# Reading a nanobody interface with a YokE-like PH domain

A phenylalanine on a strand of the target touches both CDR1 and CDR2 of our starting nanobody. The target is a YokE-like PH domain-containing protein from Mycoplasmatota.

Target sequence: MKIVDMIKQVEVKEQKTLSNPFKIGILPNDGGIIVGFPEAILEFDEDCFTIYTFDGLVKLVYEGFKFKFSFDDIKEVELGKYNFKDRYMKVVFDDDKFIAFNYHEKNKKYPNQAINMAKFFDLIERLSNN

Starting nanobody: QVQLQESGGGLVQAGGSLRLSCAASGSIPNIYSMGWYRQAPGKEREFVATIYYNGYTNYADSVKGRFTISRDNAKNTVYLQMNSLKPEDTAVYYCAVTDGNFDYRGGEPDYWGQGTQVTVSS

Co-folded model of the target and the binder:
């Protein structure tokens, strides 16, 4: 499914325009806040980010499950390579619970994927360093 | 608001079985997960089992292979089948629910039931 179609599904159901949206994939981690391996859309502003999880494998459906996080609650961020093609981020919160996800850097049909992802990583890195 | 009602607790001999039920009512637009916690006298409340909206399950190591969690989505009801019960399973069992509109502020379940007593005699 195209990233723009995923964003549209969220915007229609939530009756809002998303801020800086980009696509992520939730990674399998024991004890992670978000279970399974859903594809998701992440949006963010200066104060918080929200992850909208999709159901399905081939045809992705947004059914209204969303997870909002404050940047102020972040204890630690880990960045790295997930595999040959993918990179990952692991965000650990003050209660030692976490989310971890992979991401693709570029998308030809959604150029803002790279732009919004870079903005998010720059913001979260600056906040986690202090 | 969500209200949770546990049932099915009671007294059982070691090696026996019980089935707990938890029915969720009230304003429940999207339940992310339903689960069970327990608290024995003088101990902290501990995780037992959770079932998520997508059918994934998670169990505490102490109950794996003996307990099975299941859900009836049409009734917003979660069940805990407890087999091969041991005296150390004696506790008040609490149902807990996490909302699908999740505002993360500490990782605790959003709603809790009042609890049901399970007592396993030797």
């Amino acid at each position: 499914m195209k990233i723009v179609d995923m964003i549209k599904q969220v915007e229609v159901k939530e009756q809002k325009t998303l801020s800086n949206p980009f696509k992520i994939g939730i990674l399998p981690n024991d004890g992670g806040i978000i279970v399974g391996f859903p594809e998701a859309i992440l949006e963010f502003d200066e104060d918080c980010f929200t992850i909208y999880t999709f159901d399905g494998l081939v045809k992705l459906v947004y059914e209204g499950f969303k997870f909002k996080f404050s940047f102020d609650d972040i204890k630690e961020v880990e960045l790295g390579k997930y595999n040959f093609k993918d990179r990952y981020m692991k965000v650990v919160f003050d209660d030692d619970k976490f989310i971890a996800f992979n991401y693709h850097e570029k998308n030809k049909k959604y150029p803002n994927q790279a732009i919004n992802m870079a903005k998010f990583f720059d913001l979260i890195e600056r906040l986690s360093n202090n | 608001q969500v209200q949770l009602q546990e049932s099915g607790g009671g007294l059982v001999q070691a090696g026996g079985s019980l089935r707990l039920s938890c029915a969720a009512s009230g304003s429940i637009p999207n339940i992310y997960s339903m689960g069970w916690y327990r608290q024995a006298p003088g101990k902290e409340r501990e995780f037992v089992a959770t079932i998520y909206y997508n059918g994934y399950t998670n169990y505490a190591d102490s109950v794996k292979g003996r307990f099975t969690i299941s859900r009836d989505n049409a009734k917003n009801t979660v069940y805990l089948q407890m087999n091969s019960l041991k005296p150390e399973d004696t506790a008040v069992y609490y149902c807990a629910v996490t909302d699908g509109n999740f505002d993360y502020r500490g990782g605790e379940p959003d709603y809790w039931g009042q609890g049901t007593q399970v007592t396993v005699s030797s």

All structures and binding outcomes here are computed predictions, not measurements. Numbering runs sequentially along each chain and follows no antibody scheme.

That phenylalanine is target F65, met by binder N30, Y32 and Y53. Binder Y52 and Y56 rest on a target loop at V35 and G36. In CDR3, binder G100, F102 and Y104 pair backbone to backbone with the target strand carrying K66 and K68.

Every mutation is in the binder. Each variant is made from, and compared with, the working design, meaning the best so far.

## 1. N101Y

In CDR3, N101 rests against target K66. Would N101Y be a gain or a loss for predicted binding?

Prediction: A loss, so we keep the starting design. No reliable bound structure emerges, leaving no new contacts to inspect. An aromatic ring may fit poorly between the residues that pair with the target strand.

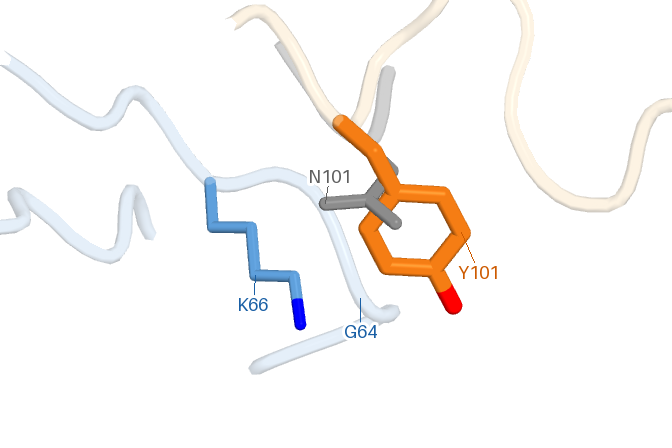
N101Y, with the old side chain gray, the new one orange, and target G64 and K66 blue. Throughout, dashed lines are the polar contacts of just the one model drawn; a bond that most other predictions lack is treated as absent in the text.

## 2. N30R and F102Y

N30 touches target F65, while F102 contacts target I33 and F67 and pairs with the K66 and K68 backbone. Is the variant with N30R and F102Y expected to bind worse?

Prediction: No, better, and both mutations enter the working design. R30 reaches target E63 as well as F65. Y102 keeps the pairing and target F67 but loses I33, and binder Y104 stops packing against target D95. A long, positive arginine plausibly suits the acidic E63, but we cannot credit either mutation alone.

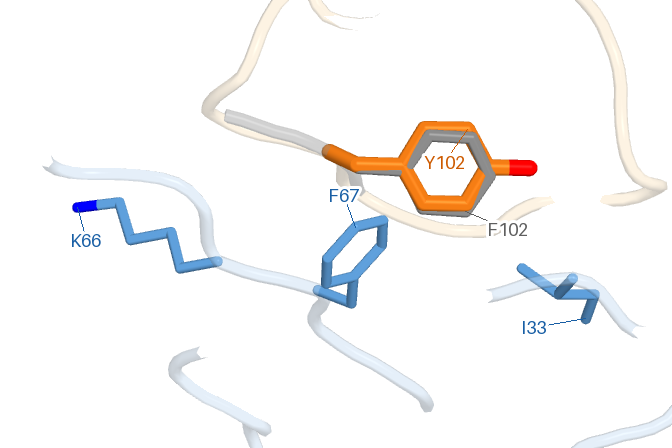
F102Y beside target I33, K66 and F67.

## 3. N101W

Return to N101, lying against target K66. How would N101W change modelled engagement with the target?

Prediction: It weakens engagement greatly, and N101 stays. The binder cannot be placed with confidence. As with tyrosine, a bulky ring may disturb the neighbouring backbone pairing.

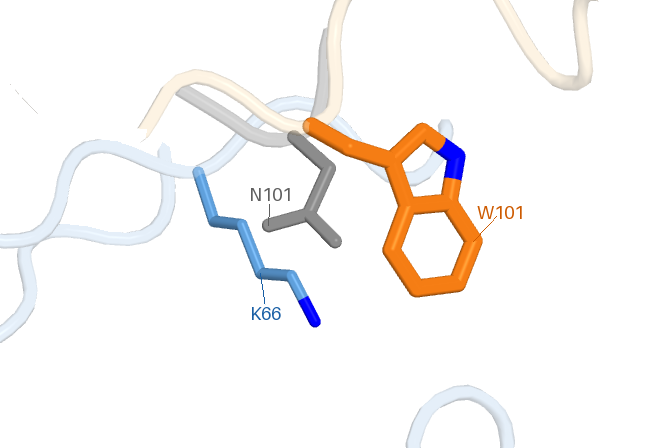
N101W beside target K66.

## 4. Y32A

In CDR1, Y32 lies against target F65 and F67 and hydrogen-bonds to the V35 backbone. If we make Y32A, do we lose predicted affinity?

Prediction: Yes, it falls sharply, so we retain Y32. There is no dependable complex to examine. Alanine has neither ring nor hydroxyl, so it probably gives up both the aromatic packing and the polar link to the loop.

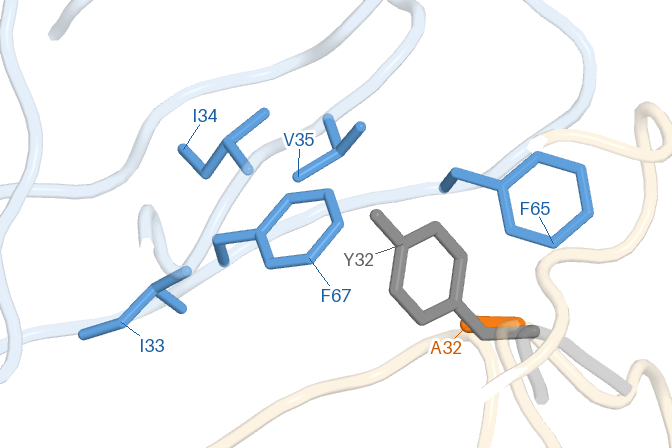
Y32A among target I33, I34, V35, F65 and F67.

## 5. Y53M and Y102W

Y53 touches target F65, and Y102 meets target F67 while pairing with K66 and K68. Would Y53M with Y102W be a gain or a loss for computed binding?

Prediction: A loss, and neither is kept. The binding geometry is uncertain. Methionine removes a ring beside target F65, and tryptophan may crowd the strand, but either or both could be responsible.

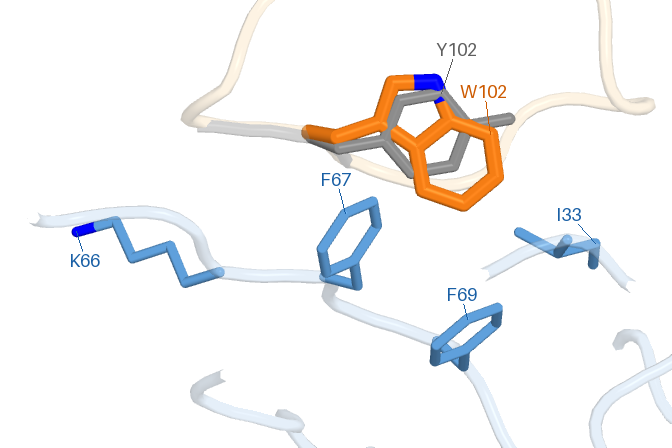
Y102W with target I33, K66, F67 and F69.

## 6. R30G

R30 lies along target E63 and F65. Is the R30G variant predicted to bind worse?

Prediction: Yes, far worse, and R30 remains. No convincing docked arrangement appears. Glycine removes the side chain and frees the backbone, so lost packing and a looser CDR1 are both plausible causes.

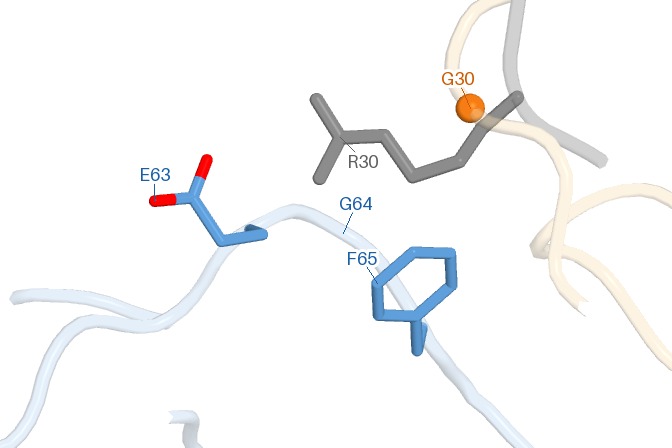
R30G near target E63, G64 and F65.

## 7. G100M

G100 shares a backbone hydrogen bond with target K66. How would G100M change predicted engagement?

Prediction: It weakens engagement severely, so glycine stays. With no trustworthy structure, we can only infer why. CDR3 may approach the strand too closely to admit methionine, or need a backbone shape that glycine adopts more easily.

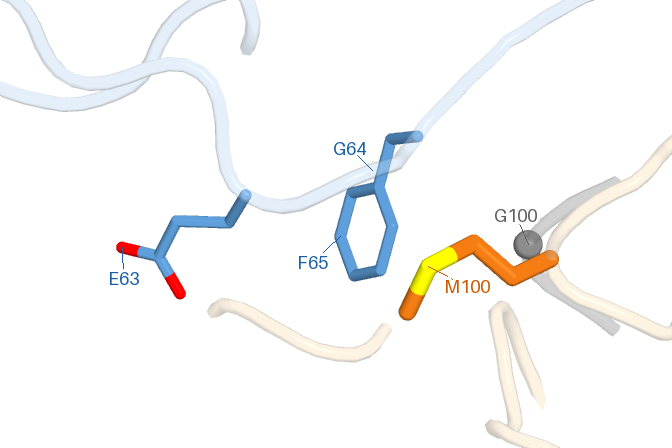
G100M near target E63, G64 and F65.

## 8. R30Y

Consider R30 again, in contact with target E63 and F65. If we make R30Y, does modelled affinity drop?

Prediction: Yes, it drops, and the working design stands. The binder's placement is unresolved. Tyrosine offers a ring to target F65, but perhaps misses the flexible reach and charge that suit E63.

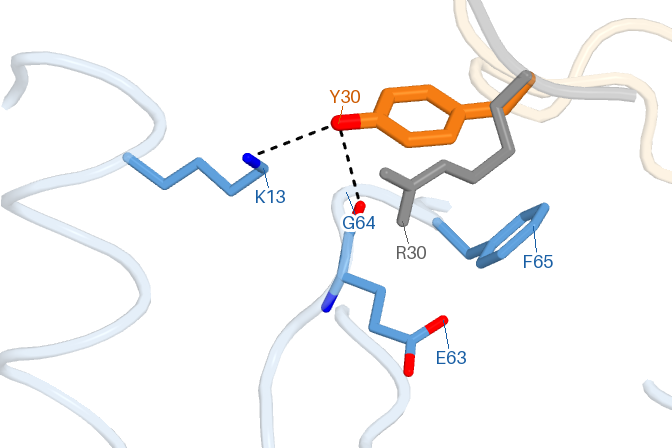
R30Y with target K13, E63, G64 and F65.

## 9. N58R

In CDR2, N58 makes no consistent contact with the target. Would N58R be a gain or a loss for predicted binding?

Prediction: A large gain, and R58 joins the working design. It lies against target G31 and hydrogen-bonds to the G32 backbone. Glycines leave their backbone accessible, and arginine's length probably lets it anchor where asparagine falls short. Elsewhere, binder Y102 picks up target F69, while binder Y104 loses its hydrogen bond to target D95.

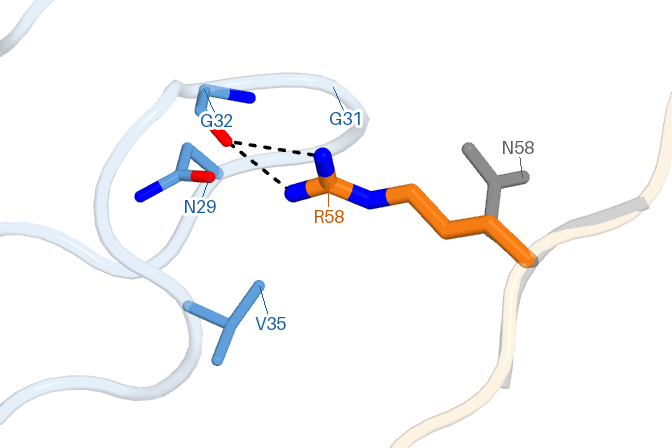
N58R with target N29, G31, G32 and V35.

## 10. N101D

The neutral N101 sits against the positive target K66. Is the N101D variant expected to bind worse?

Prediction: Yes, worse, so we keep asparagine. D101 holds the packing and adds a salt bridge to K66, so the contacts do not explain the loss. Possibly, stripping water from the charges costs more than their pairing returns.

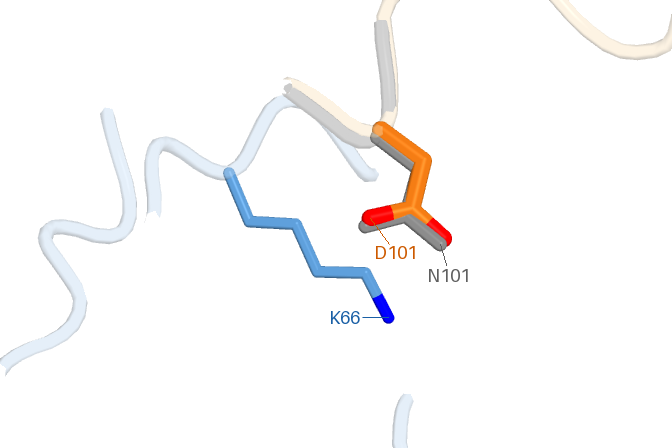
N101D beside target K66.

## 11. R30Y and N54W

R30 now touches target E63 and F65, hydrogen-bonds to the E63 backbone and lies near the similarly charged K13. Binder N54 only grazes target V35. How would R30Y with N54W change computed engagement?

Prediction: It weakens engagement greatly, and both are dropped. No well-defined complex results. R30Y is unfavorable alone in an earlier working design and probably contributes here, but the effect of N54W is not isolated.

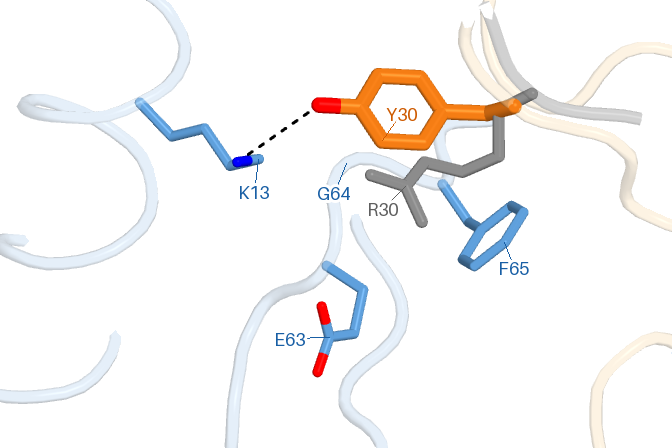
R30Y near target K13, E63, G64 and F65.

## 12. R30H

R30 still holds the target E63 backbone and packs against E63 and F65, close to K13. If we make R30H, do we lose predicted affinity?

Prediction: Yes, affinity falls, and arginine stays. H30 preserves the hydrogen bond and the F65 contact but no longer packs against E63. That packing may be worth more than relief from the like charge of target K13.

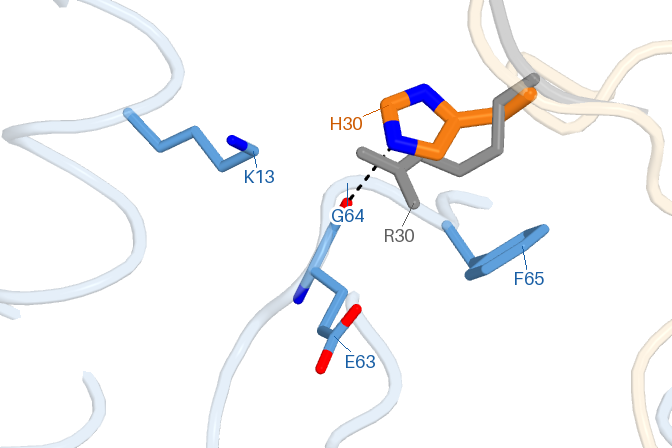
R30H with target K13, E63, G64 and F65.

## 13. N54S and Y102I

N54 brushes target V35. Y102 now contacts target I33, F67 and F69 and pairs with K66 and K68. Would N54S with Y102I be a gain or a loss for modelled binding?

Prediction: A large loss, and neither is carried forward. S54 only skims target V35 and G36. I102 keeps the pairing and target F67 but loses I33 and F69. Binder Y56 gains target V35, while binder R58 lets go of target G31 and G32. The missing ring and released arginine may both matter, though we cannot divide the blame between the mutations.

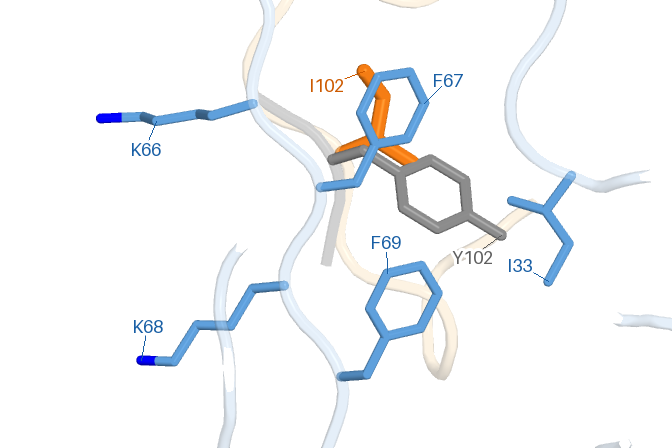
Y102I with target I33, K66, F67, K68 and F69.

## 14. Y53H

In CDR2, Y53 leans on target F65. Is the Y53H variant predicted to bind worse?

Prediction: No, better, and H53 enters the working design. It keeps target F65, adds F37 and hydrogen-bonds to D55. A compact ring with polar nitrogens seems to suit this aromatic and acidic patch. Nearby, binder R30 gains target G64, binder Y32 gains target F37, and binder N54 hydrogen-bonds to the target G36 backbone, suggesting a closer overall fit.

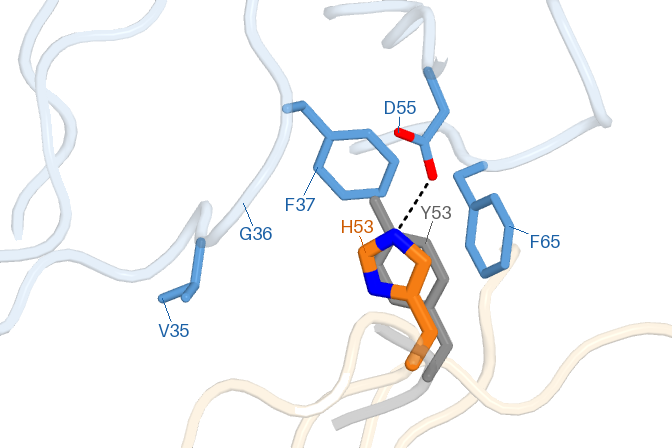
Y53H among target V35, G36, F37, D55 and F65.

## 15. G107D

In CDR3, G107 makes only glancing contact with target K97. How would G107D change predicted engagement?

Prediction: It weakens engagement, so G107 remains. D107 packs against K97 and forms a salt bridge, which leaves the loss unexplained. Perhaps the loop depends on glycine's backbone freedom.

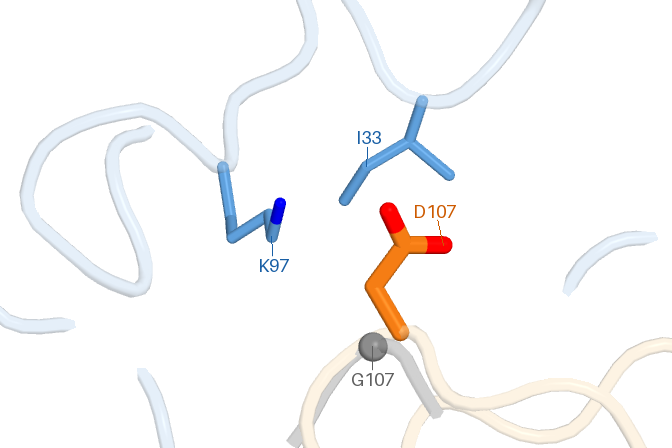
G107D with target I33 and K97.

## What this target wants

The best design carries N30R, Y53H, N58R and F102Y. Its interface is modelled with confidence, and it is predicted to bind far better than the start.

Final nanobody: QVQLQESGGGLVQAGGSLRLSCAASGSIPRIYSMGWYRQAPGKEREFVATIYHNGYTRYADSVKGRFTISRDNAKNTVYLQMNSLKPEDTAVYYCAVTDGNYDYRGGEPDYWGQGTQVTVSS

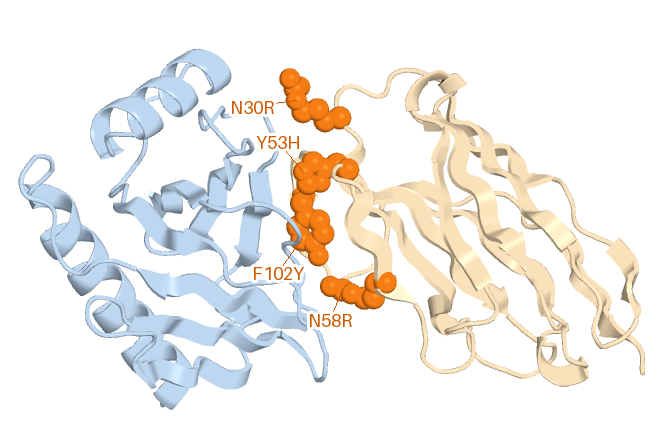
The final complex, with the target pale blue, the binder pale orange and the side chains that differ from the start as orange spheres.

Around target F65, the predictions favor a long arginine at binder position 30, a tyrosine that both packs and hydrogen-bonds at 32, and a compact, polar histidine at 53. At binder position 58 they favor arginine, which reaches the backbone of the target's glycine-rich loop.

Along the target strand, they favor CDR3 backbone pairing, with binder G100, a small neutral N101, and Y102 against target I33, F67 and F69, although position 102 is never changed alone. Binder Y104 also packs broadly here but is untested.

The predictions argue against stripping the side chains from binder positions 30 or 32, putting a ring at 30, or adding bulk at 100 or 101. They also discourage aspartates at 101 and 107: each forms a salt bridge with a target lysine, yet predicted binding falls.